Client: The target is the ribosomal subunit interface protein from Microvirga, with this sequence: MTLTRKPPIAVQSSTVELGTALPEYARTRVQQVAGKYFGDLSGAAVYFSREGASYRCTVNMQMGSLRIVTGEAVGPDCHRAFDGALGKAAKQLRRLKRALRDDKPFKLDKDALLREGLRGT

The starting minibinder is: NEGETPEEKIERAAERIEELREQARRYFGKQADRIYKDFIKEVEEIIKSSKGEEREKKIEKAVKKYIEAIFFLIKFFSEQFFIAVLLIIEEL

In silico complex, binder last:
Amino acid sequence: MTLTRKPPIAVQSSTVELGTALPEYARTRVQQVAGKYFGDLSGAAVYFSREGASYRCTVNMQMGSLRIVTGEAVGPDCHRAFDGALGKAAKQLRRLKRALRDDKPFKLDKDALLREGLRGT
Amino acid sequence: NEGETPEEKIERAAERIEELREQARRYFGKQADRIYKDFIKEVEEIIKSSKGEEREKKIEKAVKKYIEAIFFLIKFFSEQFFIAVLLIIEEL
């Protein structure tokens, strides 16, 4: 049994009450996205915060011994912020998968990934 | 390449580990900086909008939120880096 079969997916917020539905939705969606591109998720962290009248979500995902990918977005509610953040993380996973398949250098541009993953909506 | 010596395998693994460490440090740093800036802005607003016991309670709550958020990040990045290192070592 590997670490990635049921990886920990932590969900937390600073001032936002999430209830039970959104954290479960987020865990499910993170698992689906990870499985679509690699399947060896070691863990993920989903963090919600307020940004003025809007909401921010940051998604961090570790794919085994590969790099952490990060997606971040701002939206009018937590659900939309999460969907946006996950979409950006998925784009980075897709790029990583393509780089590995095409025999490109393993090292990706760290600054480009960081800017894209941390950039708001 | 199967012609790699044990020493060369260890050296390559060490390079991979250093790359992961640097990446984790950069991502953690950027996310922690944002949490700190949000905390500072929250404290500034509390000072402007409240006084006395109300202000003290709001600041205490903001500090607790900041600590919990930072710990959440530290836990994730530390644990995931450790797991990644173990996976790389297992390949040796």

Consultant: Every structure and binding verdict here comes from prediction rather than measurement.

Client: Does K65D cost us any binding?

Consultant: No, it gains predicted binding and becomes the template. On the binder's second helix, Lys65 grazes target Ser14 and Thr15, while aspartate grazes only Ser14. These faint contacts don't explain the gain.

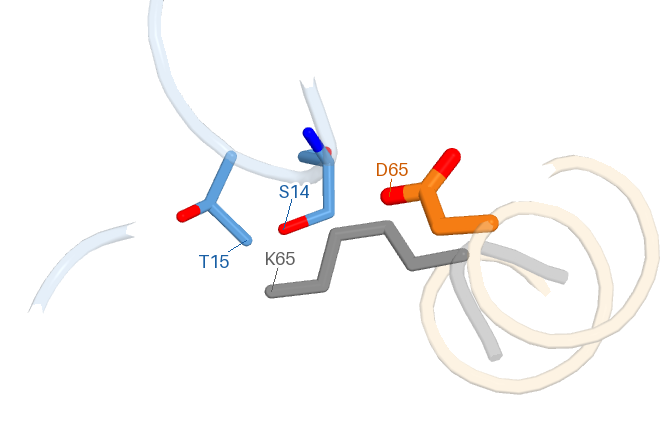
K65D beside target Ser14 and Thr15, with the old side chain gray, the new one orange and the target blue. The close-ups each come from a single predicted structure, whose polar contacts are dashed; the text goes by what most predictions agree on, which may be fewer bonds.

Client: Is E68H/F72N/Q80H beneficial, detrimental or neutral?

Consultant: Strongly detrimental, with no reliable pose predicted. In the template's second helix, Phe72 covers target strand residues Ala10 to Gln12 and Ala45 to Tyr47. The binder's Glu68 backbone hydrogen-bonds to target Gln12, and its Gln80 to target Ser42 and Gly43. Losing the broad aromatic contact is a plausible cause, though all three change together.

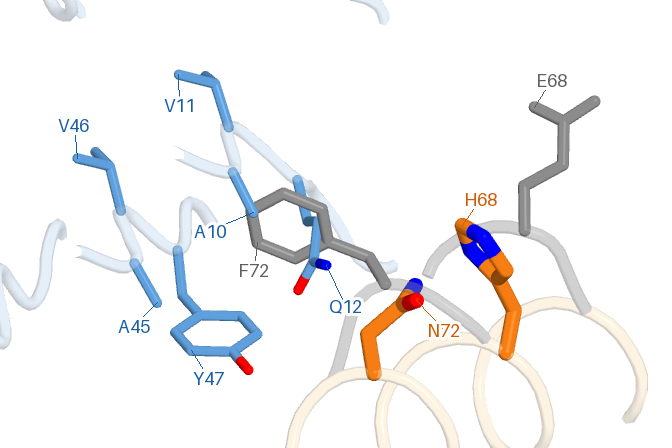
F72N and E68H near target Ala10 to Gln12 and Ala45 to Tyr47.

Client: How would you describe the impact of R16K/I35F/F77V?

Consultant: Very negative, most likely; the model cannot place the binder with confidence. Binder Arg16 had hydrogen-bonded to target Ser65, while binder Ile35 and Phe77 lay against target Tyr47 and Ile68, respectively. Valine may be too short to replace that ring, but its effect isn't isolated.

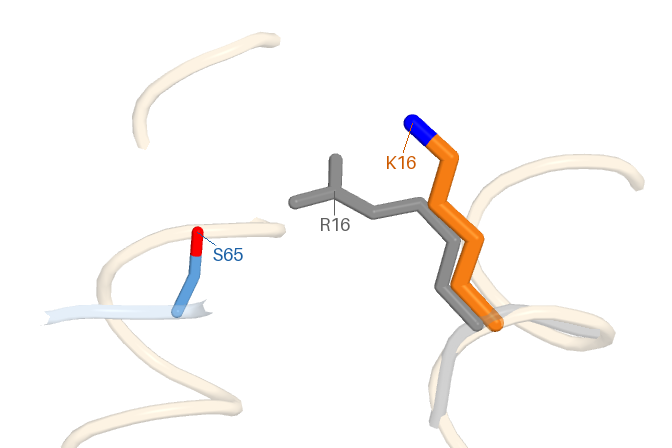
R16K near target Ser65, overlaid on the template's pose.

Client: Q23W/F72R/F76Y: keep, cut or indifferent?

Consultant: Cut; predicted binding falls sharply and no dependable pose emerges. Binder Gln23 had hydrogen-bonded to the backbone of target Ile68, and binder Phe76 covered target Gly43 to Ala45 and Asn60. Arginine at binder position 72 also brings charge to a largely nonpolar patch, which could be costly.

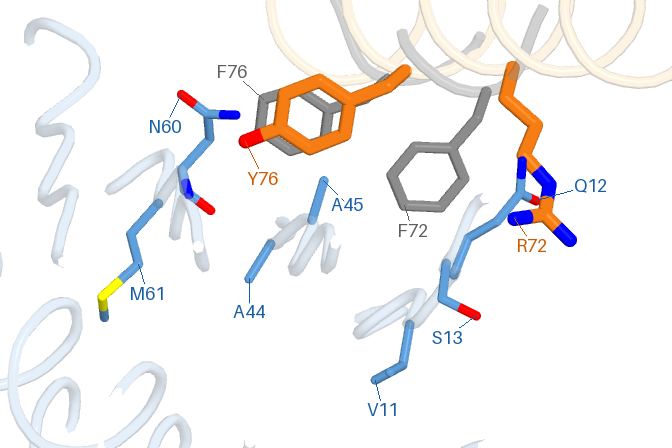
F76Y and F72R near target Gln12, Ala45 and Asn60, overlaid on the template's pose.

Client: If the template acquires D38H/E42L/E90A, which way does binding move?

Consultant: Far downward, most likely, with no settled pose. Binder Asp38 and Glu42 only brushed target Ser49 and Thr15, respectively, and binder Glu90 hydrogen-bonded to the backbone of target Met1. Each mutation removes a negative charge, which may matter against this arginine-rich target.

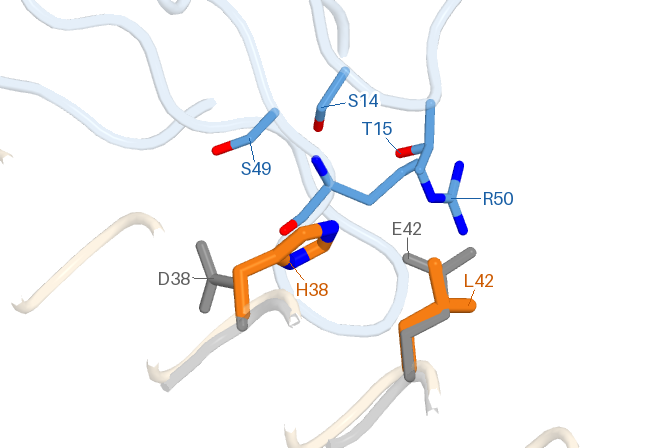
D38H and E42L near target Thr15 and Ser49, overlaid on the template's pose.

Client: Does D38H alone cost us anything?

Consultant: Yes, much of the predicted binding is lost, along with a credible pose. This first-helix mutation could therefore account for the previous step by itself. Aspartate's light touch on target Ser49 doesn't explain so much; its charge or small size may matter.

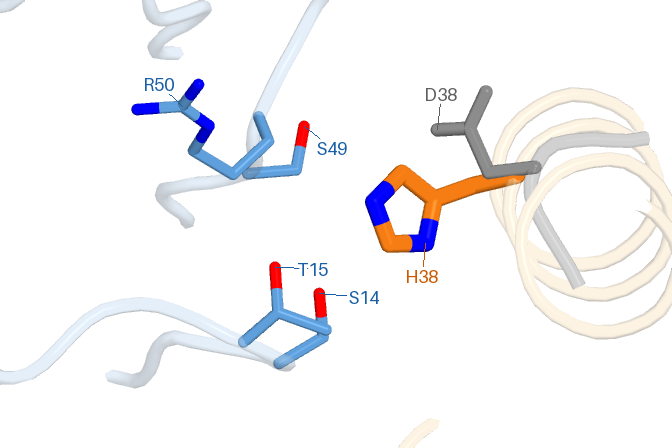
D38H near target Ser49 and Arg50, overlaid on the template's pose.

Client: Choose a label for Q23S/E68Q/L86F.

Consultant: Highly detrimental, by prediction. Binder Ser23 keeps the hydrogen bond to target Ile68's backbone but no longer packs against that residue. Binder Gln68 loses the bond to target Gln12, and binder Phe86 loses leucine's contact with target Met1. The damage could be shared.

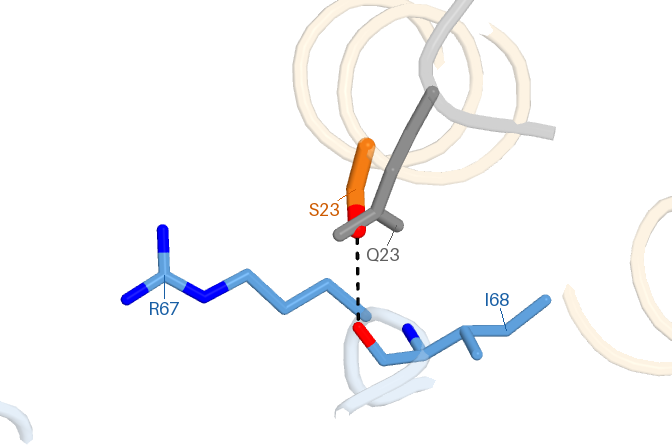
Q23S beside target Arg67 and Ile68.

Client: What is the impact of Q23N/Y27Q/E42A?

Consultant: Positive, most likely, and this becomes the template. On the first helix, binder Asn23 retains the backbone bond to target Ile68. Binder Gln27 trades tyrosine's packing on Ile68 for a hydrogen bond and packing with target Thr70, while binder Ala42 makes no lasting contact. Pairing an amide with threonine's hydroxyl may help, though it isn't tested alone.

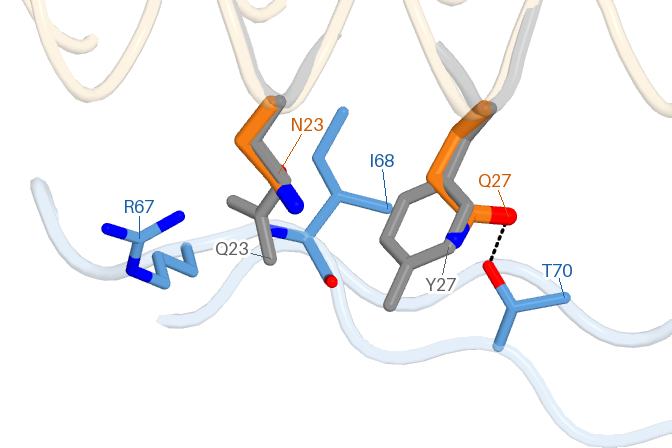
Q23N and Y27Q beside target Arg67, Ile68 and Thr70.

Client: Give me a call on D65A/Q80E/A84Q.

Consultant: Cut; predicted binding worsens. Binder Ala65 gains a backbone bond to target Ser14, and binder Gln84 bonds to the backbone of target Gly64 and Ser65. However, binder Leu87 and Ile88 lose their packing on that loop. Binder Glu80 also loses the bond to target Gly43's backbone, perhaps because glutamate lacks glutamine's hydrogen-bond donor.

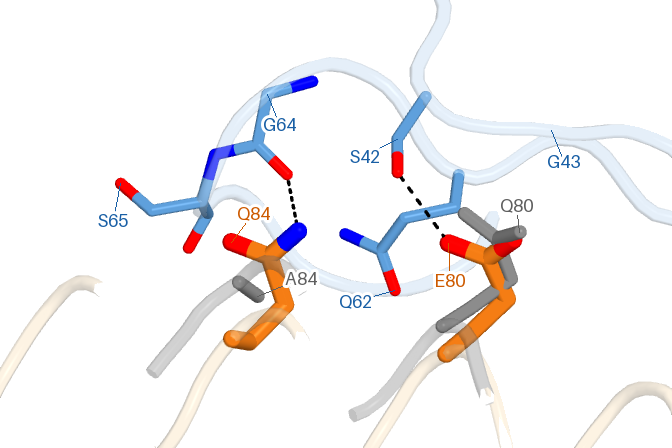
Q80E and A84Q near target Ser42, Gly43, Gln62, Gly64 and Ser65.

Client: Where would N23W/E68Y/I83H take binding?

Consultant: Steeply downward, the model suggests, and the binder shifts. Binder Trp23 still lies against target Arg67 but loses the bond to target Ile68. Binder Tyr68 packs against target Gln12 without the old backbone bond. A new bond from binder His83 to target Ser42 apparently cannot compensate.

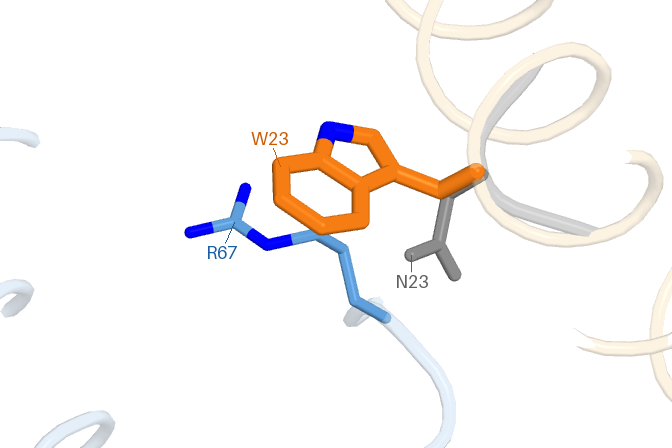
N23W beside target Arg67, with the old binder overlaid on the new pose.

Client: Is there a cost to L20V/R34G/D65N?

Consultant: No cost; predicted binding holds, and the template stays. Binder Val20 has less contact with the target's Ser65 loop, and binder Asn65 remains peripheral. Binder Gly34 gives up arginine's salt bridge with target Glu72, but also its like-charge proximity to target Arg56, which now pairs with binder Asp38. These changes may cancel.

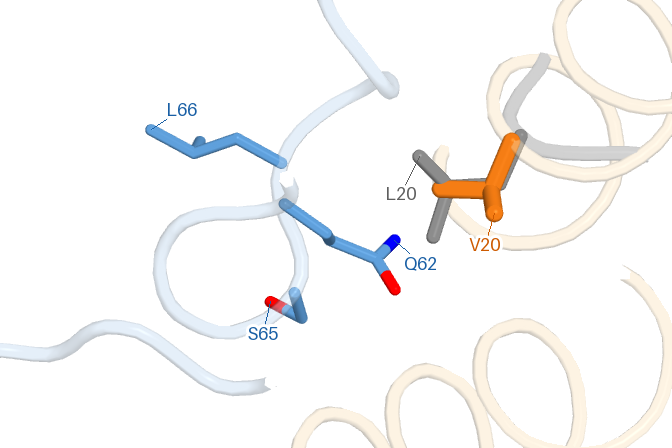
L20V near target Gln62, Ser65 and Leu66, with the old binder overlaid on the new pose.

Client: Which label fits L20E/F77L/I83Q?

Consultant: Severely detrimental in the prediction, which finds no convincing pose. Binder Leu20 had rested against target Ser65 and Arg67, and binder Ile83 skimmed target Ser42. Replacing binder Phe77 again removes the ring from target Ile68, a recurring suspect rather than a proven cause.

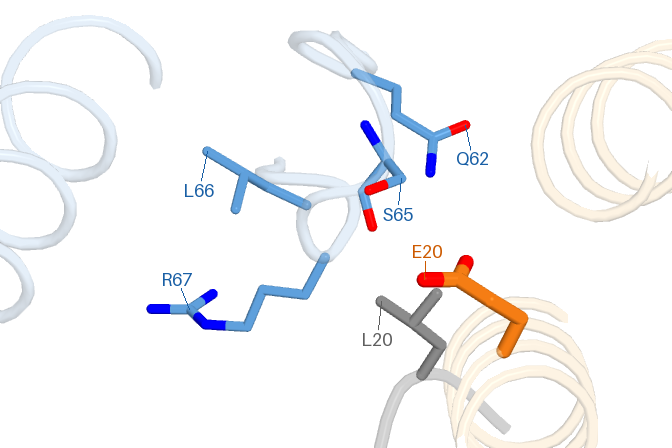
L20E near target Gln62 and Ser65 to Arg67.

Client: How does E19Y/L20Q/E91S affect binding?

Consultant: Negligibly, most likely, so we don't adopt it. Binder Tyr19 adds packing on target Arg67 and Leu118 and bonds to the latter's backbone. Binder Gln20 swaps packing for a bond to target Ser65's backbone, while binder Ser91 loses a faint contact there. Extra hydrogen bonds may earn little when they merely replace bonds to water.

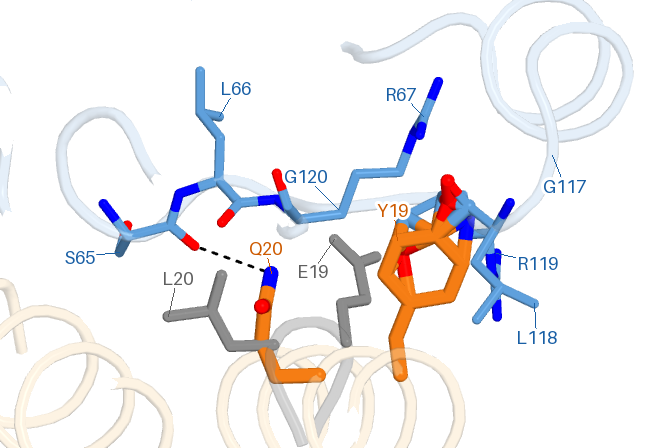
E19Y and L20Q near target Ser65, Arg67 and Leu118.

Client: Keep or cut Q27N/E68D/F77I?

Consultant: Cut; modelled binding drops heavily and the pose is unresolved. Shortening binder residues 27 and 68 might disturb their contacts with target Thr70 and Gln12, respectively. Binder Phe77 also loses its ring, so the cause remains ambiguous.

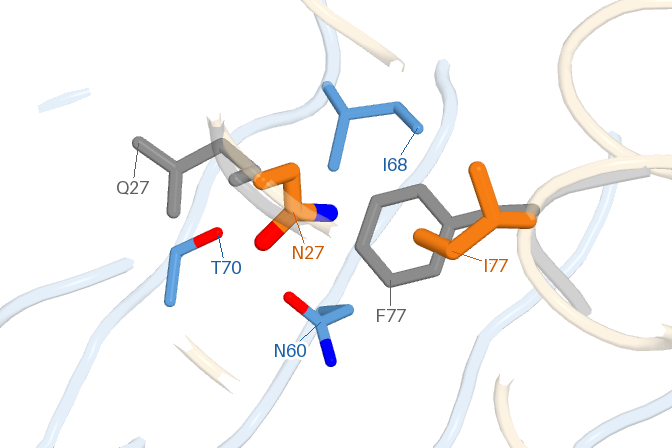
Q27N and F77I near target Asn60, Ile68 and Thr70, overlaid on the template's pose.

Client: Which direction would F72Y move binding?

Consultant: Probably nowhere; the prediction stays flat and the template stands. Tyrosine keeps only target Ala10 and Gln12 from phenylalanine's patch, and the bonds from binder Gln27 and Glu68 disappear. In possible compensation, binder Lys30 pairs with target Glu72, and binder Asp38 bonds to target Tyr47 and Ser49.

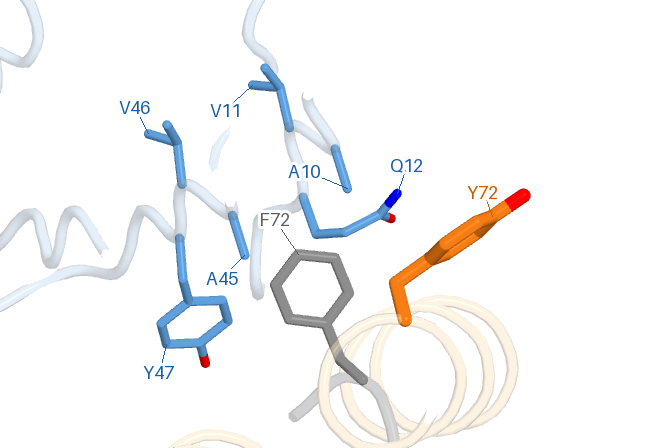
F72Y against target Ala10 to Gln12 and Ala45 to Tyr47.

Client: Do we lose anything with E19D/Q31Y/I88L?

Consultant: Yes, a great deal of predicted binding, and no trustworthy pose remains. Binder Gln31 had packed against target Thr58 and hydrogen-bonded to target Asn60, where tyrosine may be too bulky. Binder Glu19 and Ile88, which met target Arg67 and Ser65 respectively, could also contribute.

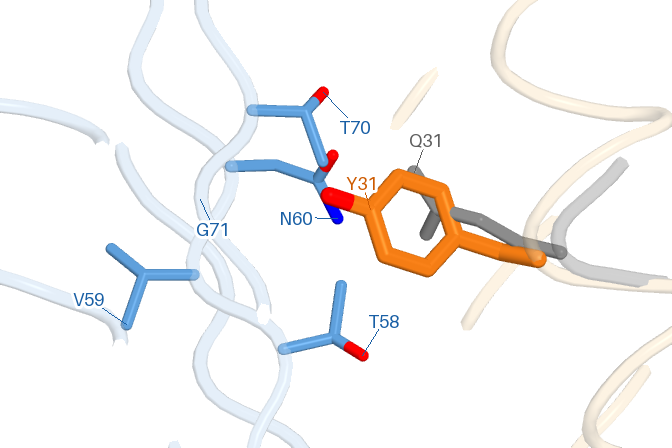
Q31Y near target Thr58, Asn60 and Thr70, overlaid on the template's pose.

Client: How would you label Q27Y/R34Q/F72I?

Consultant: Very detrimental, as computed, with a displaced pose. Binder Tyr27 loses the bond to target Thr70, and binder Gln34 the salt bridge to target Glu72. Binder Ile72 reaches only target Gln12. Earlier designs tolerated Tyr27 and the loss of Arg34, so I suspect the missing ring at binder position 72.

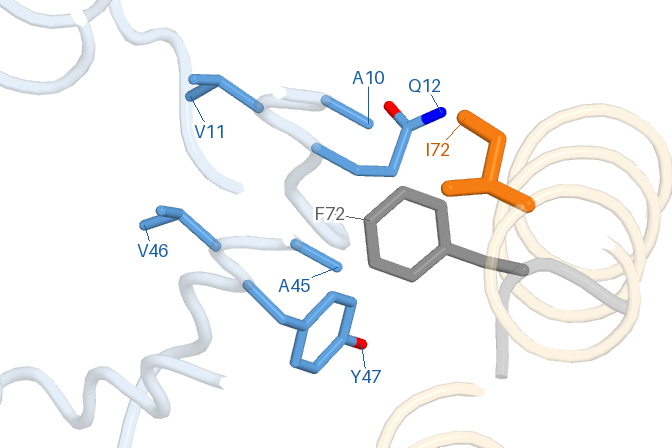
F72I near target Ala10 to Gln12 and Ala45 to Tyr47.

Client: And the impact of E15Q/A24H/I83K?

Consultant: Positive, most likely, so it becomes the template. Where alanine made no steady contact, binder His24 hydrogen-bonds to target Gln62 and packs against target Ile68. Binder Phe77 gains contact with target Asn60. Binder Gln15 stays clear of the target and binder Lys83 just grazes target Pro8 and Ser42, making histidine the likeliest contributor, though it isn't isolated.

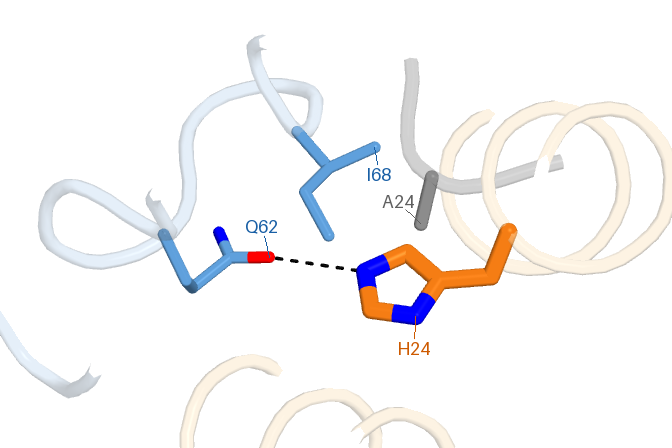
A24H beside target Gln62 and Ile68.

Client: Which design is best overall?

Consultant: The one combining K65D, Q23N/Y27Q/E42A and E15Q/A24H/I83K. It has a confidently modelled interface and is predicted to bind far better than the start: NEGETPEEKIERAAQRIEELRENHRRQFGKQADRIYKDFIKAVEEIIKSSKGEEREKKIEKAVKDYIEAIFFLIKFFSEQFFKAVLLIIEEL

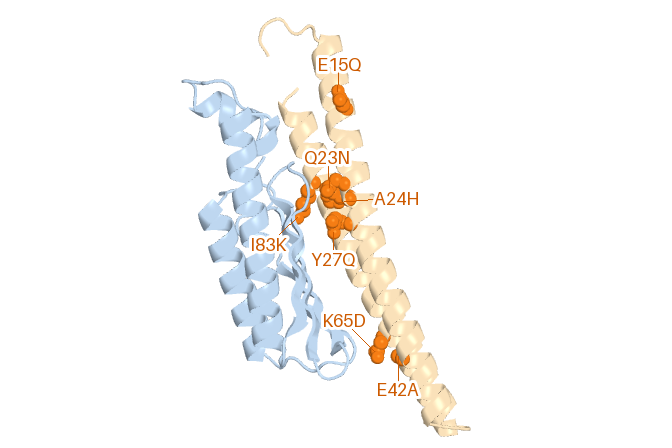
The final complex, with the target pale blue, the binder pale orange and side chains differing from the start as orange spheres.

Client: What does this target want from a binder?

Consultant: The predictions favor aromatic rings laid across its strands. Binder Phe72 covers target Ala10, Gln12, Ala45 and Tyr47, with tyrosine tolerated in its place. Binder Phe76 covers target Gly43 to Ala45 and joins binder Phe77 on target Asn60 and Ile68.

Around those rings, they favor modestly sized hydrogen-bonding side chains: binder Asn23 to target Ile68's backbone, His24 to target Gln62, Gln27 to target Thr70, Gln31 to target Asn60, and Gln80 to target Ser42 and Gly43. They also favor keeping binder Asp38 and Glu68, and aspartate over lysine at binder position 65. Binder positions 20 and 34 look more forgiving.

The clearest thing to avoid is histidine at binder position 38. The predictions also disfavor nonaromatic residues at binder positions 72 and 77, tryptophan at 23 and tyrosine at 31, though that evidence comes only from combined mutations.